# Editing a nanobody against BPP1723

The target is BPP1723, a UPF0225 family protein from Bordetella parapertussis.

Target sequence: MKKPPSSPAACPCGKPRAYPDCCGRWHAGALFLQAPDAESLMRSRYSAFVLDQLDYLLQTWHPDTRPSELEPNAADVKWLGLQIKASQQQDDTHATVEFVARLRQAGRATRLHELSRFVKEEQRWYYVDGDIR

Starting nanobody (VHH) sequence: QLQLVESGGGLVQAGGSLRLSCTASGSYDAMGWFRQGPGKEREFVAYIRNFDGTTYYADSVKGRFTISRDNAKNTLYLQMNSLKSEDTAVYYCAAGNTTRPDKPDVWGKGTRVTVSS

Predicted starting complex, target first:
């Protein structure tokens, strides 16, 4: 009886913490949608892409820039990781996060390098848009 | 030389369907469709990000048009259903490196769609 439910998997966002103690905190439960800053939100959105948590992605997208549709991962998509390159808060309600994310599909690796913009409205951070580098 | 090549345009009766294709000679982070009707300015139709598959649609086409991409063929599609006379336009494939469809970097030559009543 000493074995816990299987060891919690490491968080997809790349921090050396188990998912429930990392991005999982923002994906469900008492702190749902309440990532405390733009970097935490960015990491939680990456993890949501990995885990097909589409509702979380849509609810953390700013309403002005939210996409019309978002589809789950195709069966052959493998997410390869996230690297945060910089995180900067310009004022109490505006921040940016620069990151690189990678995935593999159809035998090809694809890299996304983005400088993403985030805003805080009504006590919550939202992803707005970004510049792809 | 990087290029976007459209195909699939033609004459179709109102209520009908067409599928447009656009083959890219290179990789872009996002691709989409714009159109220019007779005497009108070029307007946004639909857009898809390659990395995460997010899609955007102009209000005038929501529910009738579907954008998709086949990464293996490096080809963008626009499925147009329930066509109306106001959909008559030259349709342009476009590509860019931004998460918004405001200003694509590269344009195709266009393919004409005519919807007759």
């Amino acid at each position: 009886m000493k074995k816990p439910p299987s060891s919690p998997a490491a968080c997809p966002c790349g921090k050396p913490r188990a998912y429930p103690d990392c991005c999982g905190r923002w994906h469900a439960g008492a702190l749902f949608l309440q990532a405390p800053d733009a970097e935490s939100l960015m990491r939680s959105r990456y993890s949501a892409f990995v885990l097909d948590q589409l509702d979380y992605l849509l609810q953390t997208w700013h309403p002005d820039t939210r996409p019309s549709e978002l589809e789950p991962n195709a069966a052959d998509v493998k997410w390869l990781g996230l690297q945060i390159k910089a995180s900067q808060q310009q004022d109490d309600t505006h921040a940016t996060v620069e990151f690189v994310a990678r995935l593999r599909q159809a035998g090809r690796a694809t890299r996304l390098h983005e400088l993403s913009r985030f805003v805080k409205e009504e006590q919550r951070w939202y992803y707005v848009d970004g510049d792809i580098r | 030389q990087l290029q976007l090549v459209e195909s699939g345009g033609g004459l179709v009766q109102a209520g009908g369907s067409l599928r447009l294709s656009c083959t890219a000679s290179g990789s872009y982070d996002a691709m989409g469709w714009f159109r220019q009707g007779p005497g009108k300015e070029r307007e946004f139709v639909a857009y898809i990000r390659n990395f995460d598959g997010t899609t955007y649609y102009a209000d005038s086409v929501k529910g009738r048009f579907t954008i998709s991409r086949d990464n293996a063929k490096n080809t963008l599609y626009l499925q147009m259903n329930s066509l109306k006379s106001e959909d008559t336009a030259v349709y342009y494939c476009a590509a860019g490196n931004t998460t918004r469809p405001d200003k694509p970097d590269v344009w195709g030559k266009g393919t004409r769609v005519t919807v007759s009543s």

The site on the target is built mostly from strands, with adjoining loops and Phe49 from a helix. It combines hydrophobic residues, including Trp79, Leu103, Leu112 and Ile132, with acidic ones such as Glu69, Glu114 and Asp129.

All structures and binding outcomes here are computed predictions, not measurements. Residues are numbered sequentially along each chain, without an antibody numbering scheme. Each mutant is made from, and compared with, the current lead, meaning the best design so far.

## N97V

Binder Asn97 lies in CDR3, the third antigen-binding loop, and has no assignable contacts because the starting design cannot be placed reliably on the target. What does N97V do to predicted affinity?

Nothing meaningful; the two designs fare equally poorly. Trading the polar amide for a small hydrophobic group leaves the placement uncertain, and the starting design remains the current lead.

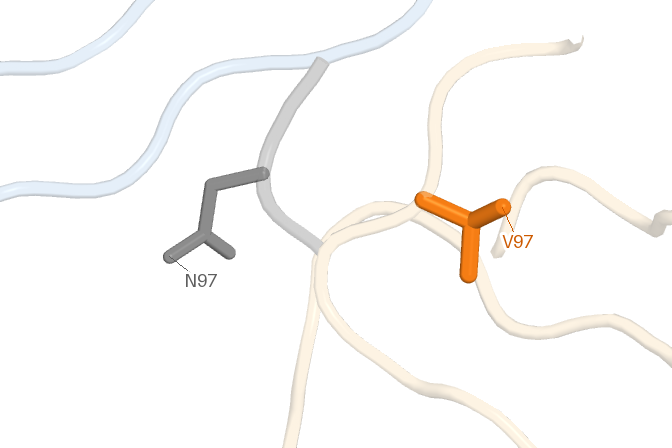
N97V is shown with the old binder laid onto the new pose, the old side chain gray and the new one orange; target residues, blue in close-ups, are too distant to appear here. Throughout, dashed lines are the polar contacts of just the one model drawn; the text goes by what most predictions agree on, which may be fewer bonds.

## R100K

Binder Arg100, also in CDR3, likewise has no defined partner. How should the R100K mutant rank against the current lead in predicted binding?

Level with it, and just as poor. Lysine keeps the positive charge on a smaller end group, and no dependable binding geometry emerges. Arginine stays.

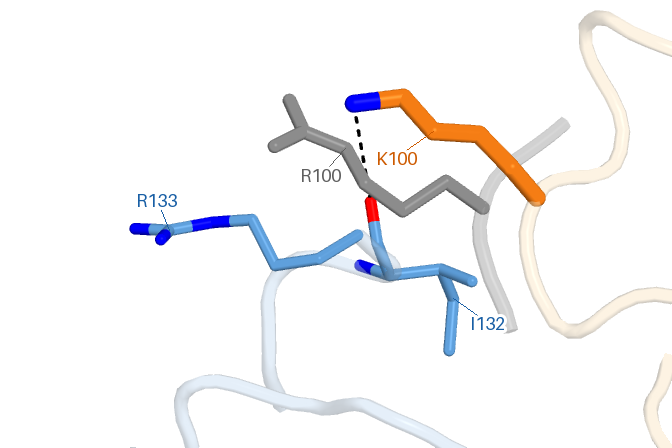
R100K is shown with target Ile132 and Arg133, the old binder laid onto the new pose.

## D29S

Binder Asp29 puts a negative charge in CDR1, with no contacts that can be trusted. Plainly, does D29S help or harm binding?

It helps, according to the prediction. The nanobody now takes up a defined position, with Ser29 against target Ile132. A small neutral residue may be easier to accommodate than a carboxylate beside this hydrophobic side chain, on a surface that already carries acidic groups. The mutant becomes the current lead.

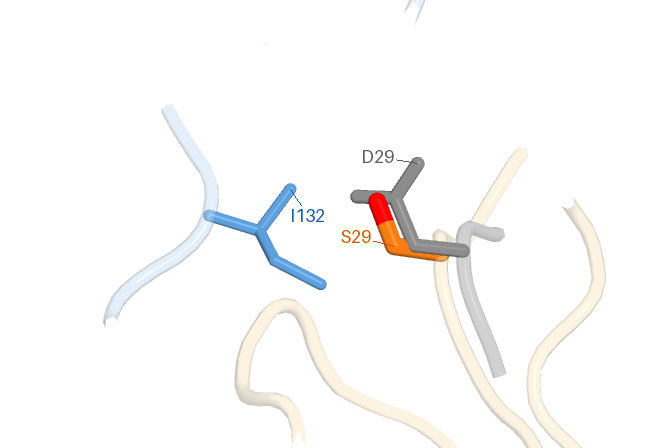
D29S is shown with target Ile132.

## K103R

Binder Lys103, in CDR3, makes no consistent contact with the target. Up, down or flat: where does K103R send predicted binding?

Down. Although the charge is preserved, the mutant can no longer be positioned with confidence. Direct contacts do not explain the loss, and lysine is kept.

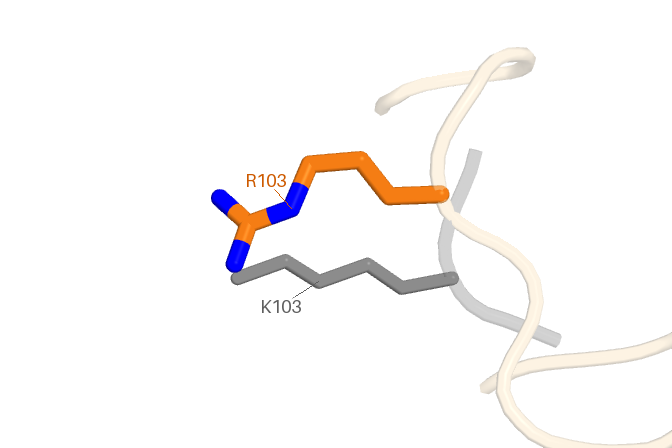
K103R is shown with no target residue near enough to draw.

## T99W

Binder Thr99, in CDR3, rests against target Ile132 and hydrogen-bonds to the backbone of target Gly130 through both its own backbone and its side chain. Would T99W compromise the binder's hold?

Yes, the predicted hold is far weaker, and the mutant has no reliable placement. A bulky indole probably cannot fit where threonine approaches the target strand so closely, and it lacks the hydroxyl used for bonding. The edit is dropped.

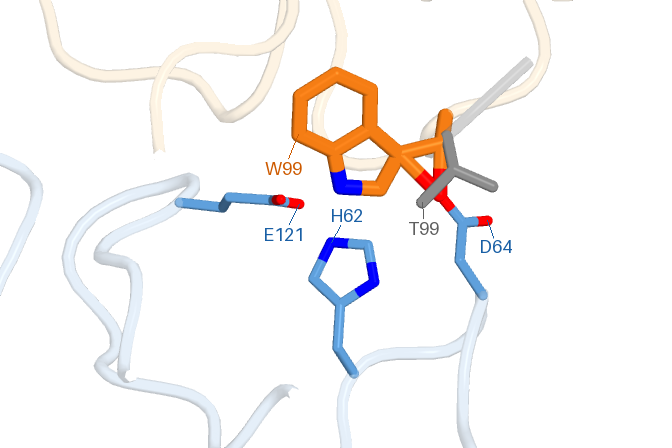
T99W is shown with target His62, Asp64 and Glu121, the old binder laid onto the new pose.

## D52V

Binder Asp52, in CDR2, lies against target Phe49. Is it true or false that D52V strengthens binding?

True, though the predicted gain is slight. Val52 touches the same ring, and a nonpolar side chain plausibly suits that aromatic neighbor better than a charged one. D52V joins D29S in the current lead.

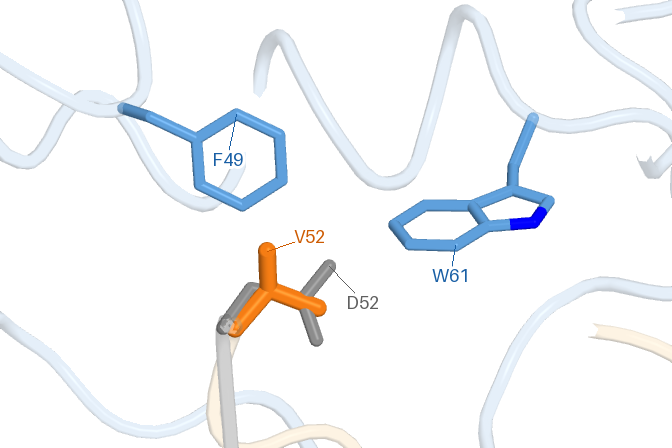
D52V is shown with target Phe49 and Trp61.

## R100Y

In the current lead, binder Arg100 lies against target Asp129 and forms a salt bridge with it. What does R100Y do to affinity?

It lowers predicted affinity sharply, leaving no convincing arrangement of the complex. Neutral tyrosine cannot form the salt bridge, which suggests that this charge pair helps anchor CDR3. Arginine is retained.

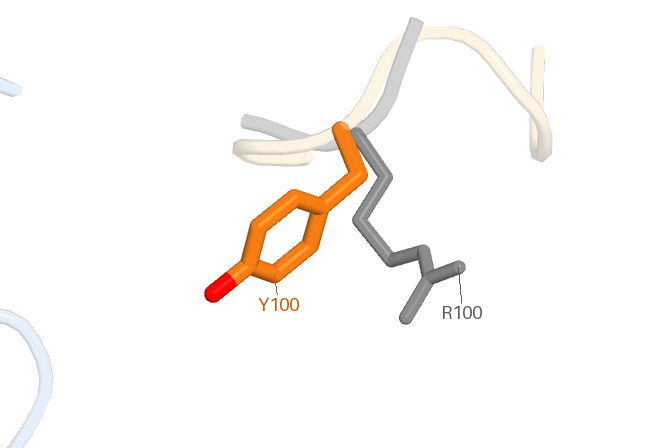
R100Y is shown with the old binder laid onto the new pose and no target residue within drawing range.

## N50F

Binder Asn50, in CDR2, has no regular partner on the target. Where should the N50F mutant rank against the current lead?

Far above it in predicted binding. Phe50 has no steady target contact either, so contacts do not explain the gain. The ring might support the loop's shape from within the nanobody, but that is conjecture. The current lead becomes D29S+N50F+D52V.

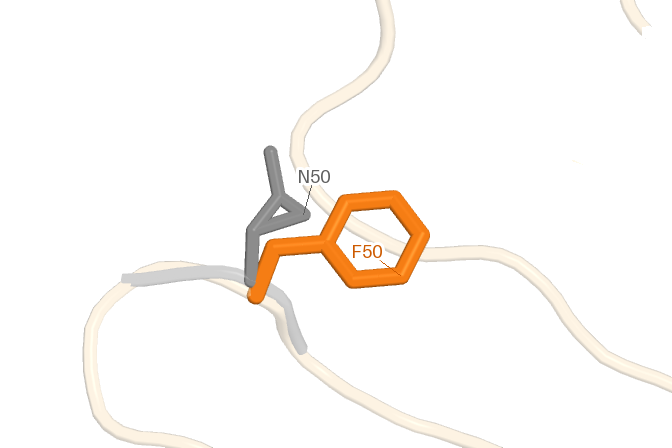
N50F is shown with no target residue close enough to include.

## R49I

Binder Arg49, in CDR2, forms a salt bridge with target Glu114. Does R49I help or harm binding?

Neither, really; predicted binding is about the same. Ile49 gives up the salt bridge and only grazes target Ile132. Elsewhere, binder Tyr57 meets target Glu69, and binder Asn97 and Thr98 gain hydrogen bonds to the target backbone at Ile132 and Gly130, respectively. Binder Thr99 loses its packing against Gly130. The gains may offset the losses, and the current lead keeps Arg49.

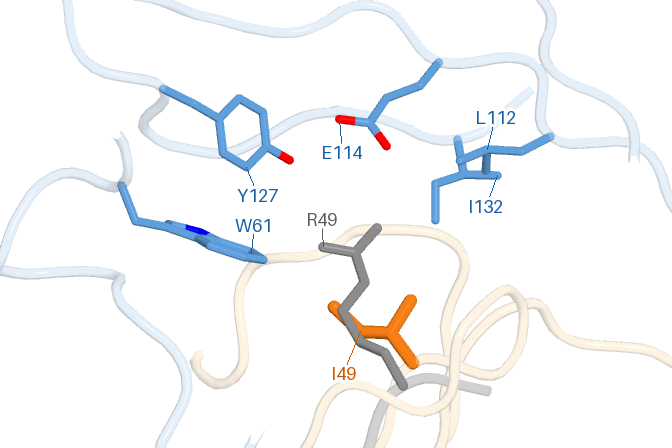
R49I is shown with target Trp61, Leu112, Glu114, Tyr127 and Ile132.

## F51L

Binder Phe51, in CDR2, nestles among target Trp79, Ala101, Leu103, Thr110, Arg111 and Leu112. Does predicted binding go up, go down or stay flat with F51L?

It goes down. Leu51 reaches only target Leu103, Thr110 and Leu112, and binder Thr54 loses contact with target Leu70. Leucine is hydrophobic, but it seems too small to cover this largely nonpolar patch. Phenylalanine stays.

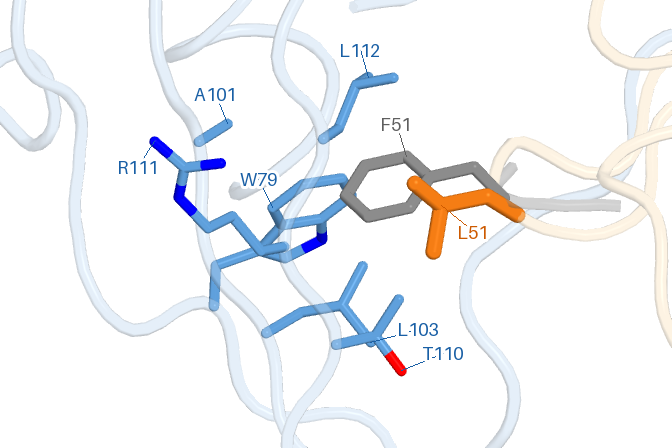
F51L is shown with target Trp79, Ala101, Leu103, Thr110, Arg111 and Leu112.

## F51M

Binder Phe51 presents a flat, rigid ring to that same patch. Would F51M, with its flexible chain, loosen the binder's hold?

Yes, the modelled hold weakens. Met51 touches target Trp79, Arg102, Leu103, Thr110 and Leu112 but misses Ala101 and Arg111. Binder Thr55 gains a hydrogen bond to target Glu69, while binder Thr54 parts from target Leu70. Together with the leucine result, this suggests that the ring's shape matters beyond its hydrophobicity. The edit is not kept.

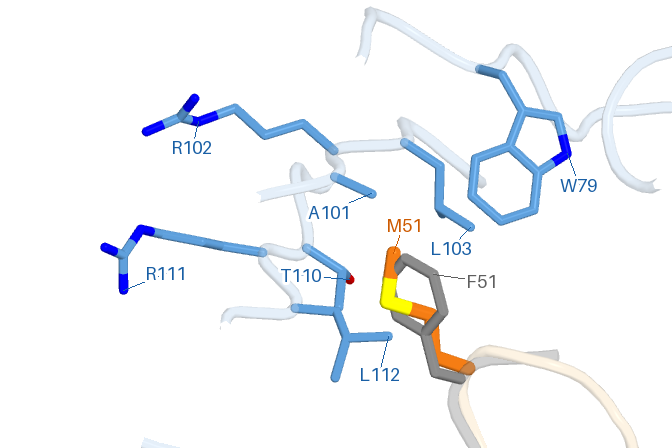
F51M is shown with target Trp79, Ala101, Arg102, Leu103, Thr110, Arg111 and Leu112.

## T99W on the D29S+N50F+D52V background

Binder Thr99 now sits among target Glu114, Asp129, Gly130 and Ile132, hydrogen-bonded to the Gly130 backbone. True or false: does T99W strengthen binding in this setting?

False; predicted binding is far weaker, and the complex again lacks a trustworthy geometry. The CDR2 edits apparently do nothing to make room for tryptophan here. Threonine remains.

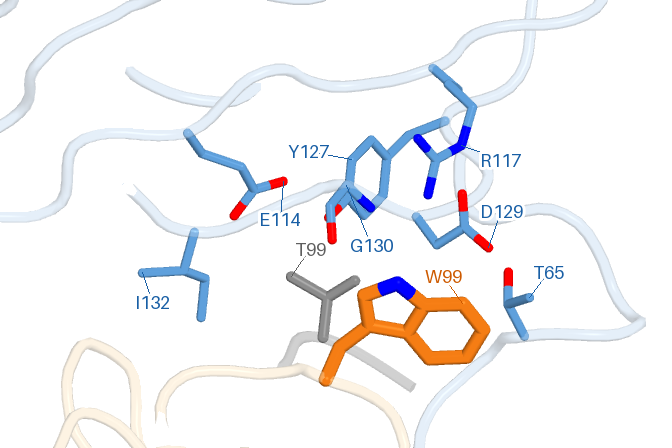
T99W is shown with target Thr65, Glu114, Arg117, Tyr127, Asp129, Gly130 and Ile132.

## V52K

Binder Val52 leans on target Phe49. How does V52K change affinity?

It lowers the predicted affinity. Lys52 still touches Phe49, reaches target Asn73 and Trp79, and hydrogen-bonds to the backbone of target Glu71. Binder Asn97 and Thr98 gain bonds to the target backbone at Ile132 and Gly130. Meanwhile, binder Thr54 loses target Trp61, and binder Thr55 exchanges its backbone-to-backbone bond with target Glu69 for another hydrogen bond to that residue.

The cost of placing a charge among aromatic rings probably outweighs the added contacts. Valine is kept.

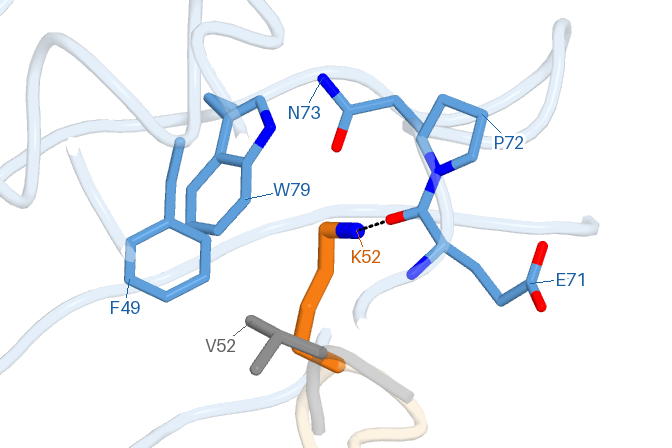
V52K is shown with target Phe49, Glu71, Pro72, Asn73 and Trp79.

## V52D

V52D returns binder Val52, beside target Phe49, to its starting identity, now with Phe50 in the binder loop. How should this mutant rank against the current lead?

Far below it in predicted binding. Asp52 keeps the Phe49 contact, and binder Thr55 and Tyr57 gain interactions with target Glu69, but binder Phe51 loses target Arg111. Charge of either sign seems ill suited to this spot. The loss is much larger than the earlier gain from D52V, suggesting that position 52 matters more once Phe50 is present. The edit is discarded.

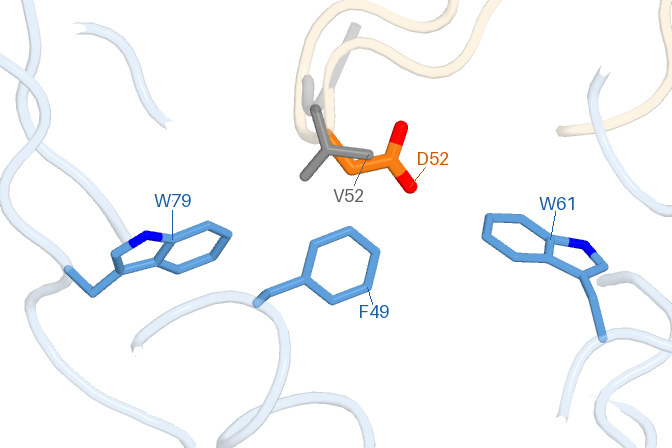
V52D is shown with target Phe49, Trp61 and Trp79.

## T99Y

Binder Thr99 bonds to the backbone of target Gly130, flanked by target Glu114, Asp129 and Ile132. Is T99Y a help or a harm?

A severe harm, by prediction, with no reliable placement for the mutant. Tyrosine has a hydroxyl but carries it at the far end of a ring. As with tryptophan, bulk probably prevents a close approach to the strand. The current lead is unchanged.

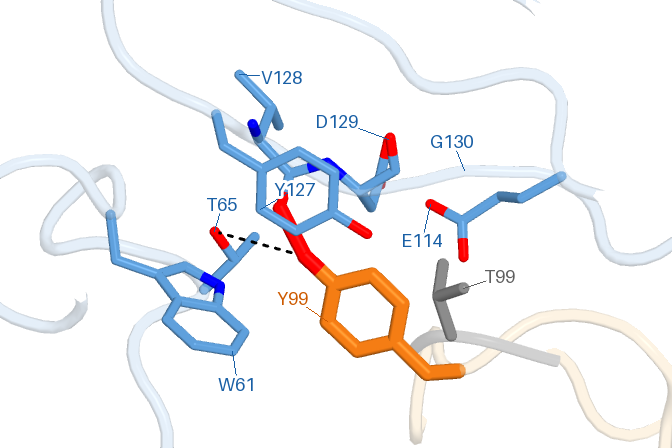
T99Y is shown with target Trp61, Thr65, Glu114, Tyr127, Val128, Asp129 and Gly130.

## What does this target want from a binder?

The best design overall is D29S+N50F+D52V. It is predicted to bind far better than the starting nanobody, with moderate confidence in its modelled interface.

Final sequence: QLQLVESGGGLVQAGGSLRLSCTASGSYSAMGWFRQGPGKEREFVAYIRFFVGTTYYADSVKGRFTISRDNAKNTLYLQMNSLKSEDTAVYYCAAGNTTRPDKPDVWGKGTRVTVSS

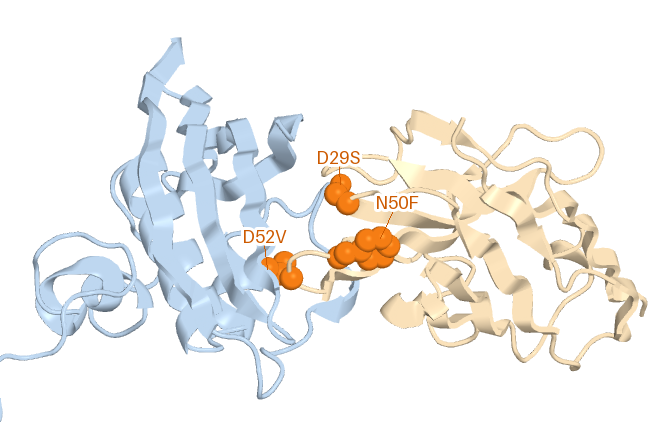
The whole final complex is shown with the target pale blue, the binder pale orange and the side chains changed by D29S+N50F+D52V as orange spheres.

The predictions favor a hydrophobic CDR2, with an aromatic ring at binder position 51 against target Trp79, Leu103 and Leu112, and a compact nonpolar residue at 52 beside target Phe49. They also favor phenylalanine at binder position 50, for reasons the contacts leave open. Binder Thr54 through Tyr57 extend the interface along target Arg66 through Leu70, partly by backbone hydrogen bonds, though no edit tests them.

In the other loops, the predictions favor a small neutral serine at 29 beside target Ile132, threonine at 99 against the target Gly130 backbone, and arginine at 100 paired with target Asp129. The salt bridge from binder Arg49 appears replaceable. They argue against large aromatics at 99, tyrosine at 100, either charge at 52, leucine or methionine at 51, and even the conservative K103R.